The target is a phage tail terminator family protein from Clostridiaceae.

Target sequence: MVNKIISGISNALYNEFGEGYEIYTQQIEQGLQQPCFLIASLSPSYSLFRDKRYRFQDTIAVQYFPLQVGDYIELNQILYRLFSCLEYITVDGDLIRGANMQGEQTDNILTFKIDFDLFLYDFTKETGMEELEQKTNIME

Starting nanobody, numbered sequentially along the chain: EVQLVESGGGLVQAGGSLRLSCAASGSISSALKMGWYRQAPGKQRVVVASITRSDKTRYSNSVKGRFTISRDNAKNTVYLQMNSLKPEDTAVYYCWLKFEPIGRYWGQGTQVTVSS

Predicted complex (target, then binder):
């Protein structure tokens, strides 16, 4: 799920800002080309809700690194466009909605945060089932 | 799934020229961006040049005016024409391309050595 959300965000950013803005999912210390965005998953979690329904929650950060330093007006304009284009993203052909969108400017970097809170039917990681199988084998 | 193969590297005297080629195993017409990085011994890869699907180019300050990136979609090939080469240009040159806003395909690299 995390990678699908990051991909959806990257597609939304590309559609809104175009070719002039590079998009990264990890910092390459000497390789960043500005202006650019950096997308990070901050707190992914899965929890069982009921009857094989899982709740997936994550906060995604999008950092904007401007080419021109000290342009407070540009950062506010970028923030407004981020609110507009990232509330809904496409994942597997479906629109999903984010919540709790927030922006912060620190040291000429804009940090945008958005929460995703989704219910899923299938959980593909079954670590708990493997543990139960091992306990059963031990009792024999 | 797309393989990139660089060629055209070698040893050249300062002030000389080389043309690097990057042949893709599939179509590059839908690529969003493609370009070249280089890596000098003991250093991280750094940007050299890039070209977008709309043919907009960017160059690092160290190569601007000396290097030219281009592409030929019919041949699925990206080029880097390197003129007025300096010893500081000695590196392994890597071709890359991307079909989506994130993720890159990389070539194996080709060595360029510029002697004084």
């Amino acid at each position: 799920m995390v990678n699908k959300i990051i991909s959806g965000i990257s597609n939304a950013l590309y559609n809104e800002f175009g070719e002039g803005y590079e998009i990264y999912t990890q910092q390459i210390e000497q390789g960043l080309q500005q202006p650019c965005f950096l997308i990070a998953s901050l707190s992914p979690s899965y929890s069982l809700f009921r009857d094989k329904r899982y709740r997936f929650q994550d906060t995604i950060a999008v950092q904007y690194f401007p080419l021109q330093v000290g342009d407070y007006i540009e950062l506010n304009q970028i923030l407004y466009r981020l609110f507009s284009c990232l509330e809904y993203i496409t994942v597997d052909g479906d629109l999903i909605r984010g919540a709790n969108m927030q922006g912060e400017q620190t040291d000429n970097i804009l940090t945008f945060k958005i929460d995703f809170d989704l219910f899923l039917y299938d959980f593909t990681k079954e670590t708990g089932m493997e543990e139960l199988e091992q306990k059963t084998n031990i009792m024999e | 799934e797309v393989q990139l193969v660089e060629s055209g590297g070698g040893l050249v005297q300062a002030g000389g020229s080389l043309r690097l080629s990057c042949a893709a195993s599939g179509s590059i017409s839908s690529a969003l961006k493609m370009g070249w990085y280089r890596q000098a011994p003991g250093k991280q890869r750094v940007v050299v040049a890039s070209i977008t699907r709309s043919d907009k180019t960017r160059y690092s300050n160290s190569v601007k005016g000396r290097f030219t990136i281009s592409r030929d979609n019919a041949k699925n090939t990206v080029y880097l024409q390197m003129n007025s080469l300096k010893p500081e240009d000695t590196a392994v040159y890597y071709c890359w391309l991307k079909f989506e806003p994130i993720g890159r395909y990389w070539g194996q690299g080709t060595q360029v050595t510029v002697s004084s």

All structures and effects described here are computed, and none has been checked by experiment.

## Round 1: S54→G

The binder's S54, in CDR2, hydrogen bonds to target E19 through both side chain and backbone. S54→G is predicted to be strongly deleterious, so the starting design remains the running best. No reliable binding pose emerges, probably because glycine both removes the hydroxyl and loosens the loop.

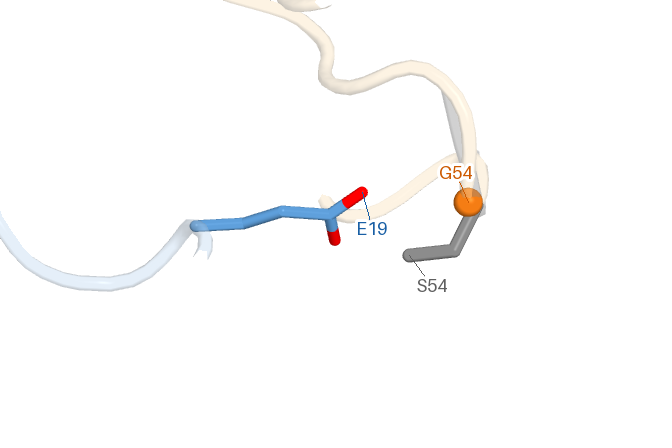
S54→G beside target E19, with the old side chain gray, the new one orange and target residues blue. In every panel, a dashed line is a polar contact in that particular model; the text counts only contacts that most of the models share.

## Round 2: T52→Y, R53→K, G103→D

T52 hydrogen bonds to and rests against target E19, which R53 only grazes. G103 in CDR3 has no steady contact. The variant ranks higher and becomes the running best.

Y52 still lies against target E19 and now hydrogen bonds to target E22, whose salt bridges to the binder's K98 and R104 give way to one with R58. Framework Y37 also engages target E29. Tyrosine's longer reach may help, though no edit is isolated here.

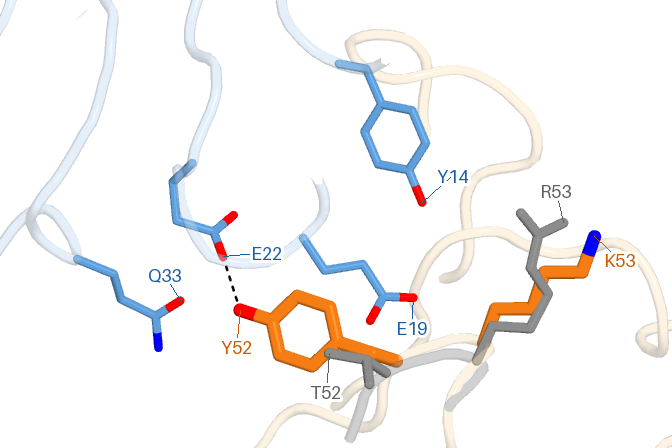
T52→Y and R53→K with target Y14, E19, E22 and Q33.

## Round 3: L32→N, Y52→L, I102→E

L32 sits against target Y14, Y52 spans target E19 and E22, and I102 covers target I6, S7, S10 and T25. Together the edits are expected to hurt badly, and the complex cannot be modelled with confidence. Putting polar groups at two hydrophobic contacts is a plausible cause, as is losing the tyrosine.

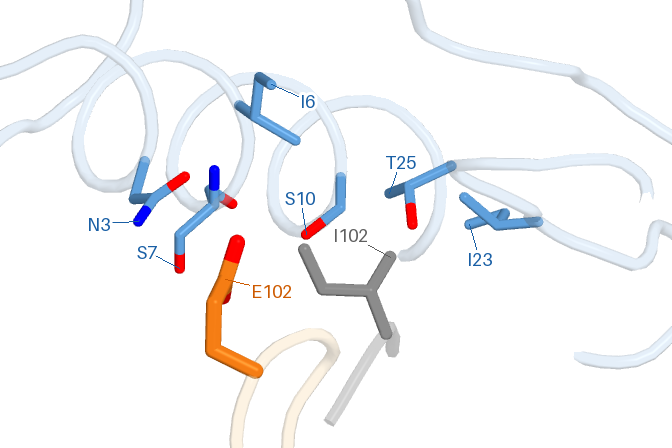
I102→E laid onto the earlier pose, near target I6, S7, S10 and T25.

## Round 4: E100→N

E100 in CDR3 just brushes target S7. The edit is predicted to be neutral and is not kept. N100 has no steady partner, which suggests a peripheral position. The binder's Y37 and R58 lose their links to target E29 and E22, respectively, at no apparent cost.

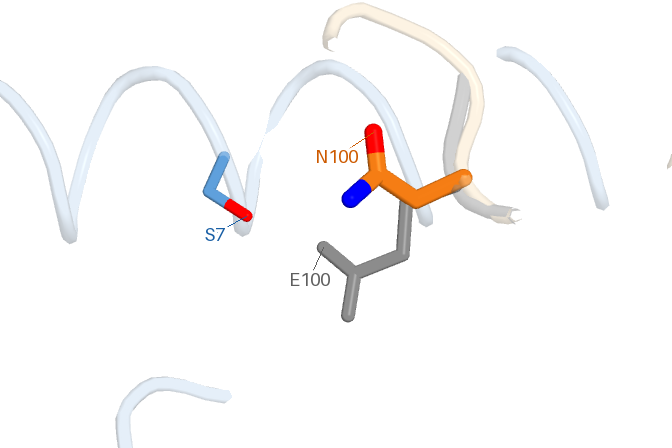
E100→N beside target S7.

## Round 5: K33→E

K33 in CDR1 forms a salt bridge with target E22. Reversing its charge is predicted to improve binding greatly, and E33 joins the running best.

The local contacts don't explain this, since E33 sits close to the like charge of target E22. Elsewhere, R58 loses its bridge to that glutamate, Y37 moves from target E29 to Q30 and the G31 backbone, and the binder's R45 settles against target Q30. The gain may come from this better seating of the framework.

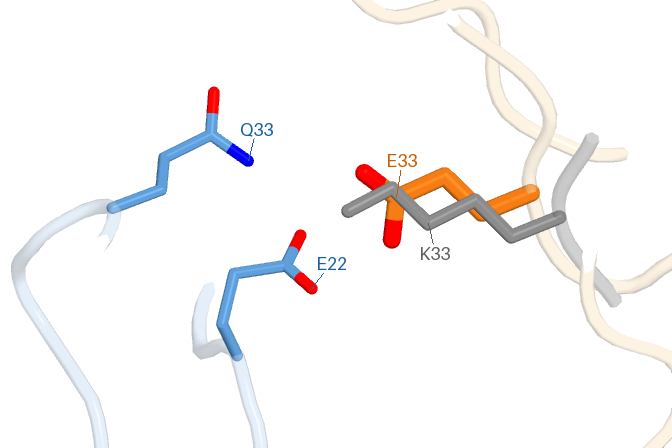
K33→E with target E22 and Q33.

## Round 6: Y52→P, S54→Y, K98→A

Y52 and S54 both hydrogen bond to target E19. Y52 also reaches target E22, the salt bridge partner of K98. This variant ranks far lower, with no dependable pose. It probably strips too much from around both glutamates, and proline may distort CDR2.

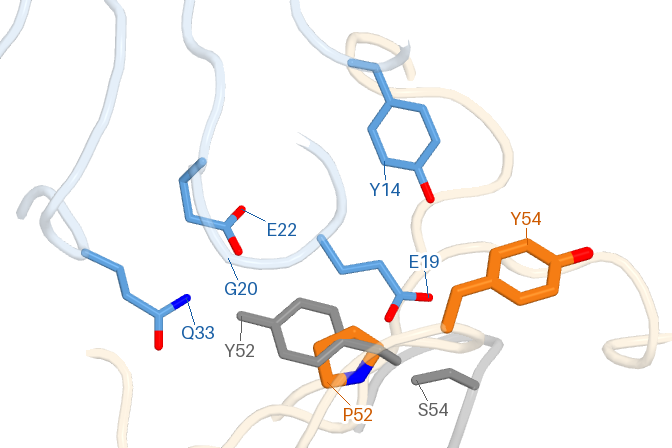
S54→Y and Y52→P laid onto the earlier pose, near target E19 and E22.

## Round 7: K53→Y, R58→M, I102→T

K53 grazes target E19, R58 lies along target Q33 and bonds to the Q34 backbone, and I102 nestles against target S10, I23 and T25. The set is predicted to impair binding severely, and the binder's placement becomes uncertain. Likely costs are that methionine cannot donate arginine's hydrogen bond and threonine offers less nonpolar surface than isoleucine.

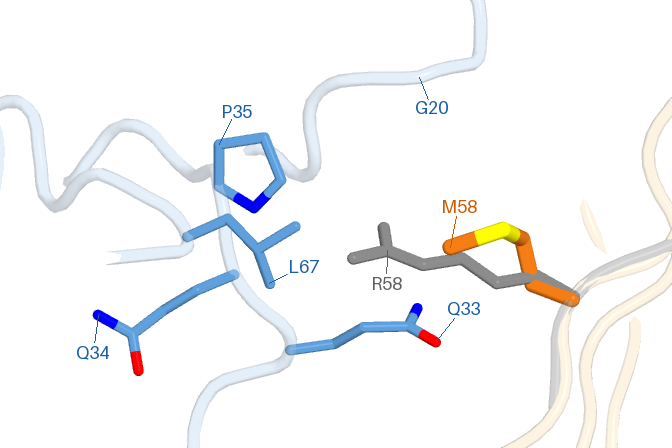
R58→M laid onto the earlier pose, near target G20, Q33 and Q34.

## Round 8: M34→T, F99→Y, E100→N

M34 and F99 make no steady target contact, and E100 only skims target N11. The combination is predicted to be beneficial, and all three edits enter the running best.

None of the new residues holds the target, so contacts offer no explanation. Because E100→N alone is neutral in round 4, an indirect effect of T34 or Y99 on loop shape is a reasonable guess.

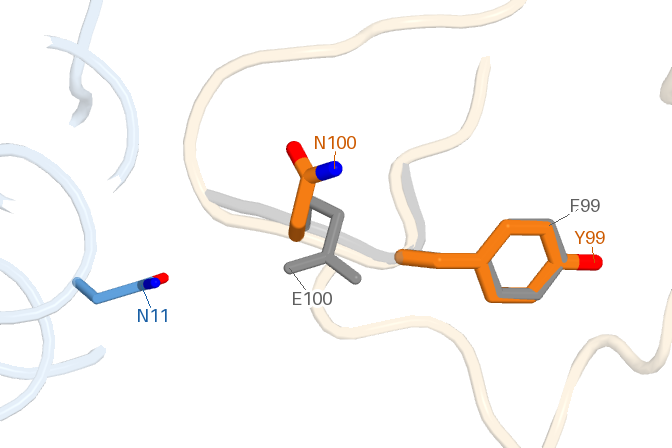
E100→N and F99→Y with target N11.

## Round 9: E33→D, S50→K, K56→R

E33 is near target E22, S50 hydrogen bonds to target Q33, and K56 lightly touches target E19. The variant ranks lower and is dropped.

K50 keeps the bond to target Q33 and bridges to target E22, while R56 bonds to the target's E19 backbone. However, the pose shifts, separating V47, K98 and I102 from target Q33, E22 and I23, respectively. The added polar contacts apparently fail to repay those losses.

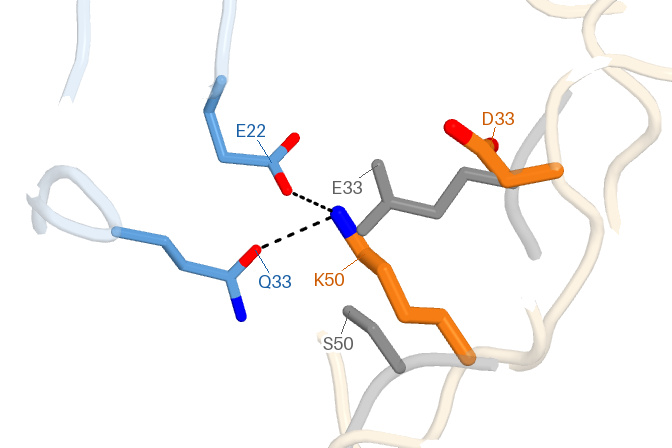
S50→K and E33→D with target E22 and Q33.

## Round 10: S50→E, P101→L, R104→K

S50 bonds to target Q33, and P101 fits against target S10, Y14 and I23. R104 bridges to target E22, bonds to the I23 backbone and leans on Y24. These edits are expected to hurt greatly, and no convincing pose remains. Lysine may not match arginine's spread of contacts, leucine may reshape CDR3, and E50 could repel target E22.

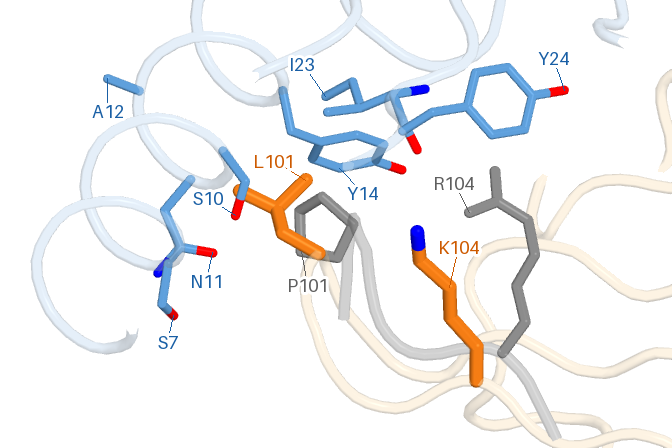
P101→L and R104→K laid onto the earlier pose, near target S10, Y14, I23 and Y24.

## Round 11: E33→R, R58→N, R104→Q

E33 neighbors target E22, R58 holds target Q33 and Q34, and R104 spans target E22 to Y24. The result ranks far below the running best.

R33 gains a salt bridge to target E22 and a hydrogen bond to target Q33. But N58 scarcely reaches that glutamine, and Q104 turns to target Q30. Losing both original arginines probably outweighs the new bridge, which round 5 already suggests is of little use.

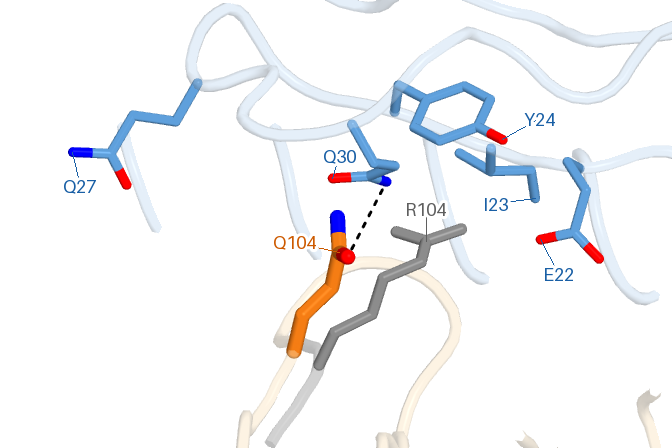
R104→Q with target E22, I23, Y24 and Q30.

## Round 12: E33→K, Y52→S, K56→R

E33 lies beside target E22. Y52 rests on target E19 and bonds to its backbone, while K56 only brushes it. The edits are predicted to be highly deleterious.

K33 restores the bridge to target E22, S52 bonds to target E19, and R56 stays marginal. Meanwhile, the backbones of K53 and S54 lose their hydrogen bonds to target E19, hinting that CDR2's placement matters more than the charge pair.

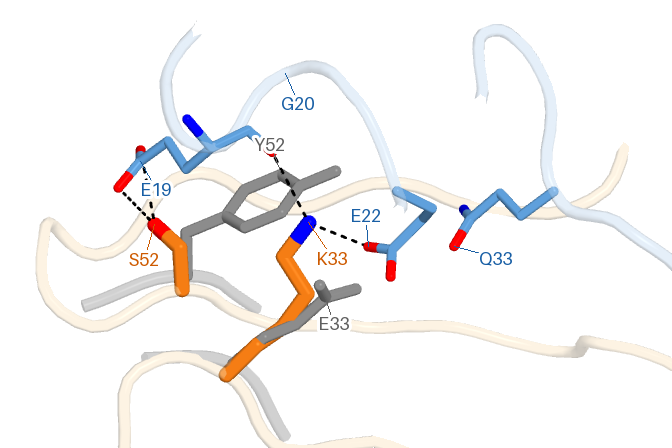
Y52→S and E33→K with target E19, G20, E22 and Q33.

## Round 13: K56→E

K56 makes only glancing contact with target E19. The charge reversal ranks about level with the running best and is not carried forward. E56 has no steady contact, so charge here seems to matter little.

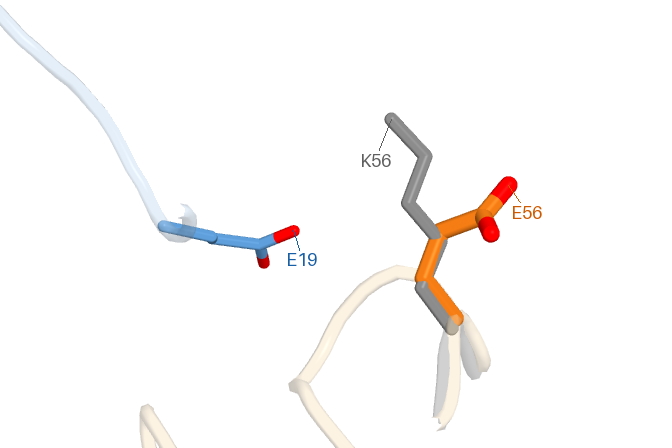
K56→E beside target E19.

## Round 14: S50→T, Y52→F, P101→V

S50 bonds to target Q33, Y52 bonds to the target's E19 backbone, and P101 touches target S10, Y14 and I23. These edits are predicted to impair binding sharply.

T50 and V101 keep the same partners, and F52 keeps its packing without the hydrogen bond. Nearby, L32 leaves target Y14, K53 loses its backbone bond to target E19, and I102 leaves target S10. The missing hydroxyl or the new branched side chains may unsettle neighboring residues.

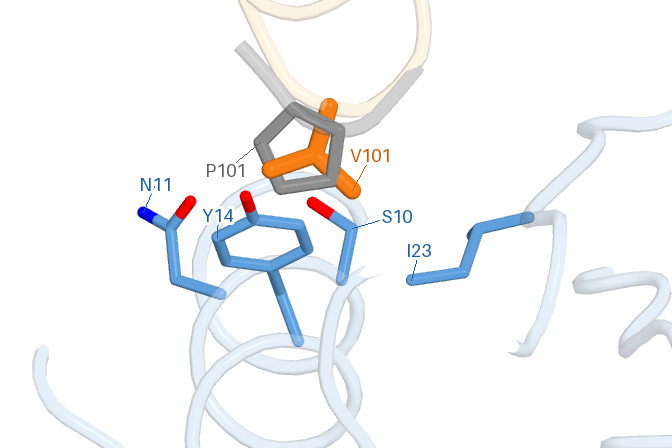
P101→V with target S10, N11, Y14 and I23.

## Round 15: L32→P, R58→Y, I102→L

L32 contacts target Y14, R58 contacts target Q33 and Q34, and I102 contacts target S10, I23 and T25. The variant ranks much lower.

P32 hardly reaches target Y14, Y58 lies on target Q33 without the Q34 bond, and L102 trades target I23 for I6 and Y24. Y52 gains a bond to target Q33, but K53 loses its bond to target E19. The fit seems to need particular shapes as well as hydrophobicity.

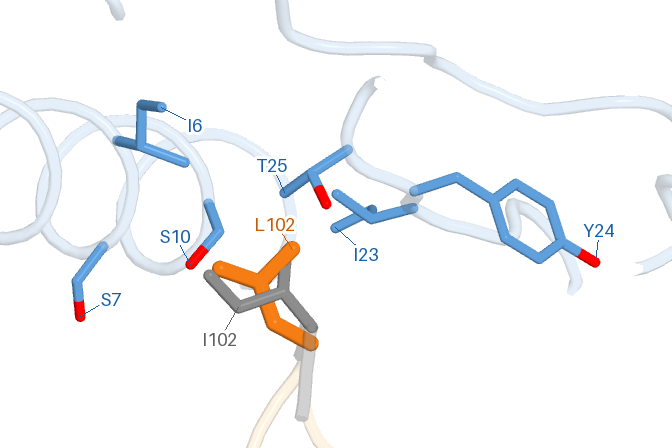
I102→L with target I6, S10, I23, Y24 and T25.

## Round 16: Y52→N

Y52 presses against target E19 and bonds to its backbone. This edit alone is expected to hurt severely.

N52 still hydrogen bonds to target E19, but the pose shifts, bringing the binder's E33 and R58 onto that residue. K53 loses its backbone bond there, and V47 leaves target Q33. The tyrosine ring probably helps set the orientation of the running best.

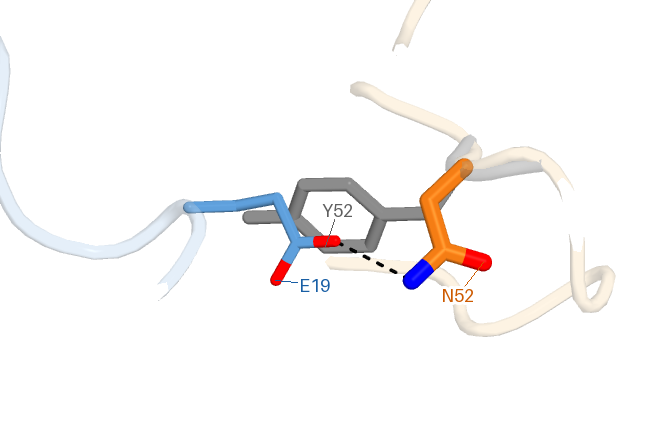
Y52→N beside target E19, with the old binder laid onto the new pose.

## Round 17: Y52→K, P101→Y, R104→H

Y52 holds target E19, P101 sits among target S10, Y14 and I23, and R104 engages target E22 to Y24. A large loss of binding is predicted, with no trustworthy pose. Tyrosine may be too bulky at 101, histidine is short and mostly uncharged, and losing Y52 could suffice by itself.

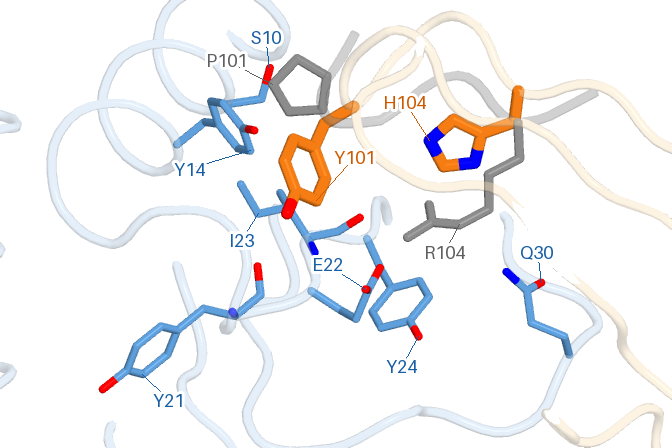
P101→Y and R104→H laid onto the earlier pose, near target Y14, E22, I23 and Y24.

## Round 18: K53→Y, S54→D, R104→E

K53 and S54 hydrogen bond to target E19, and R104 pairs with target E22. The variant ranks far lower and cannot be placed reliably. Repulsion is a likely reason, since D54 and E104 would each face a target glutamate.

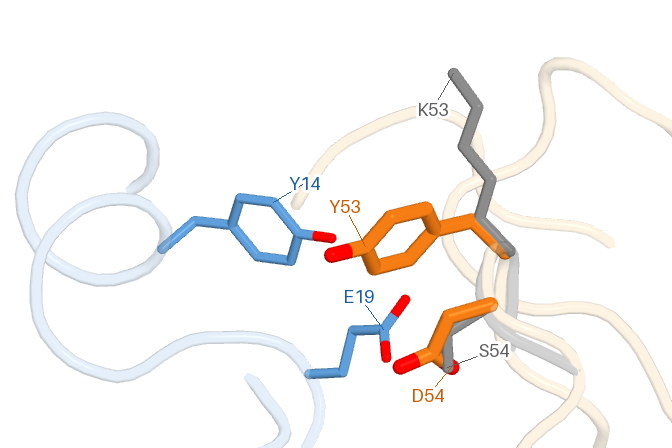
K53→Y and S54→D laid onto the earlier pose, near target Y14 and E19.

## What the target wants

The overall best design comes from round 8 and ranks far above the start. It carries K33→E, M34→T, T52→Y, R53→K, F99→Y, E100→N and G103→D.

Final sequence: EVQLVESGGGLVQAGGSLRLSCAASGSISSALETGWYRQAPGKQRVVVASIYKSDKTRYSNSVKGRFTISRDNAKNTVYLQMNSLKPEDTAVYYCWLKYNPIDRYWGQGTQVTVSS

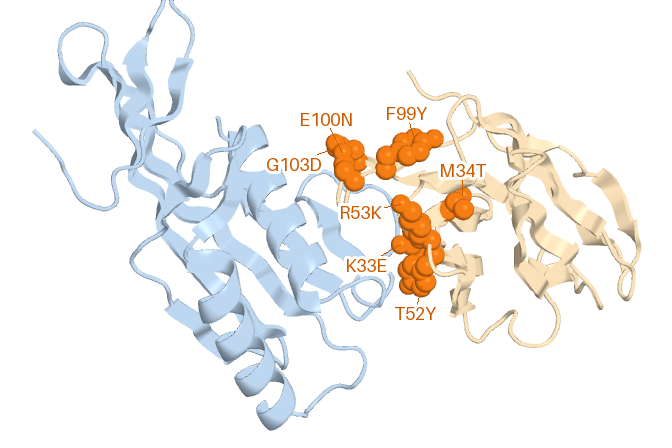
The final complex, with the target pale blue, the binder pale orange and side chains that differ from the start as orange spheres.

The predictions favor a CDR2 that grips target E19 with tyrosine at 52, serine at 54 and the backbone of 53 and 54. They also favor glutamate over lysine at 33, despite the nearby target E22. Single edits support all three side chain choices.

Evidence for the rest comes from combined edits and modelled contacts. L32, P101 and I102 supply nonpolar shapes that fit around target S10, Y14, I23 and T25. Long, positive K98 and R104 pair with target E22, while S50 and R58 hydrogen bond to target Q33 and Q34. The framework's Y37, Q44, R45, V47 and W106, never edited, cradle the target's Q30 to Q33 loop.

Binder positions 56 and 100 appear tolerant. The predictions disfavor removing the Y52 ring, putting glycine at 54, and combinations that reshape the nonpolar contacts or replace R58 or R104. They also argue against adding salt bridges to target E22 from 33 or 50 at the expense of existing contacts.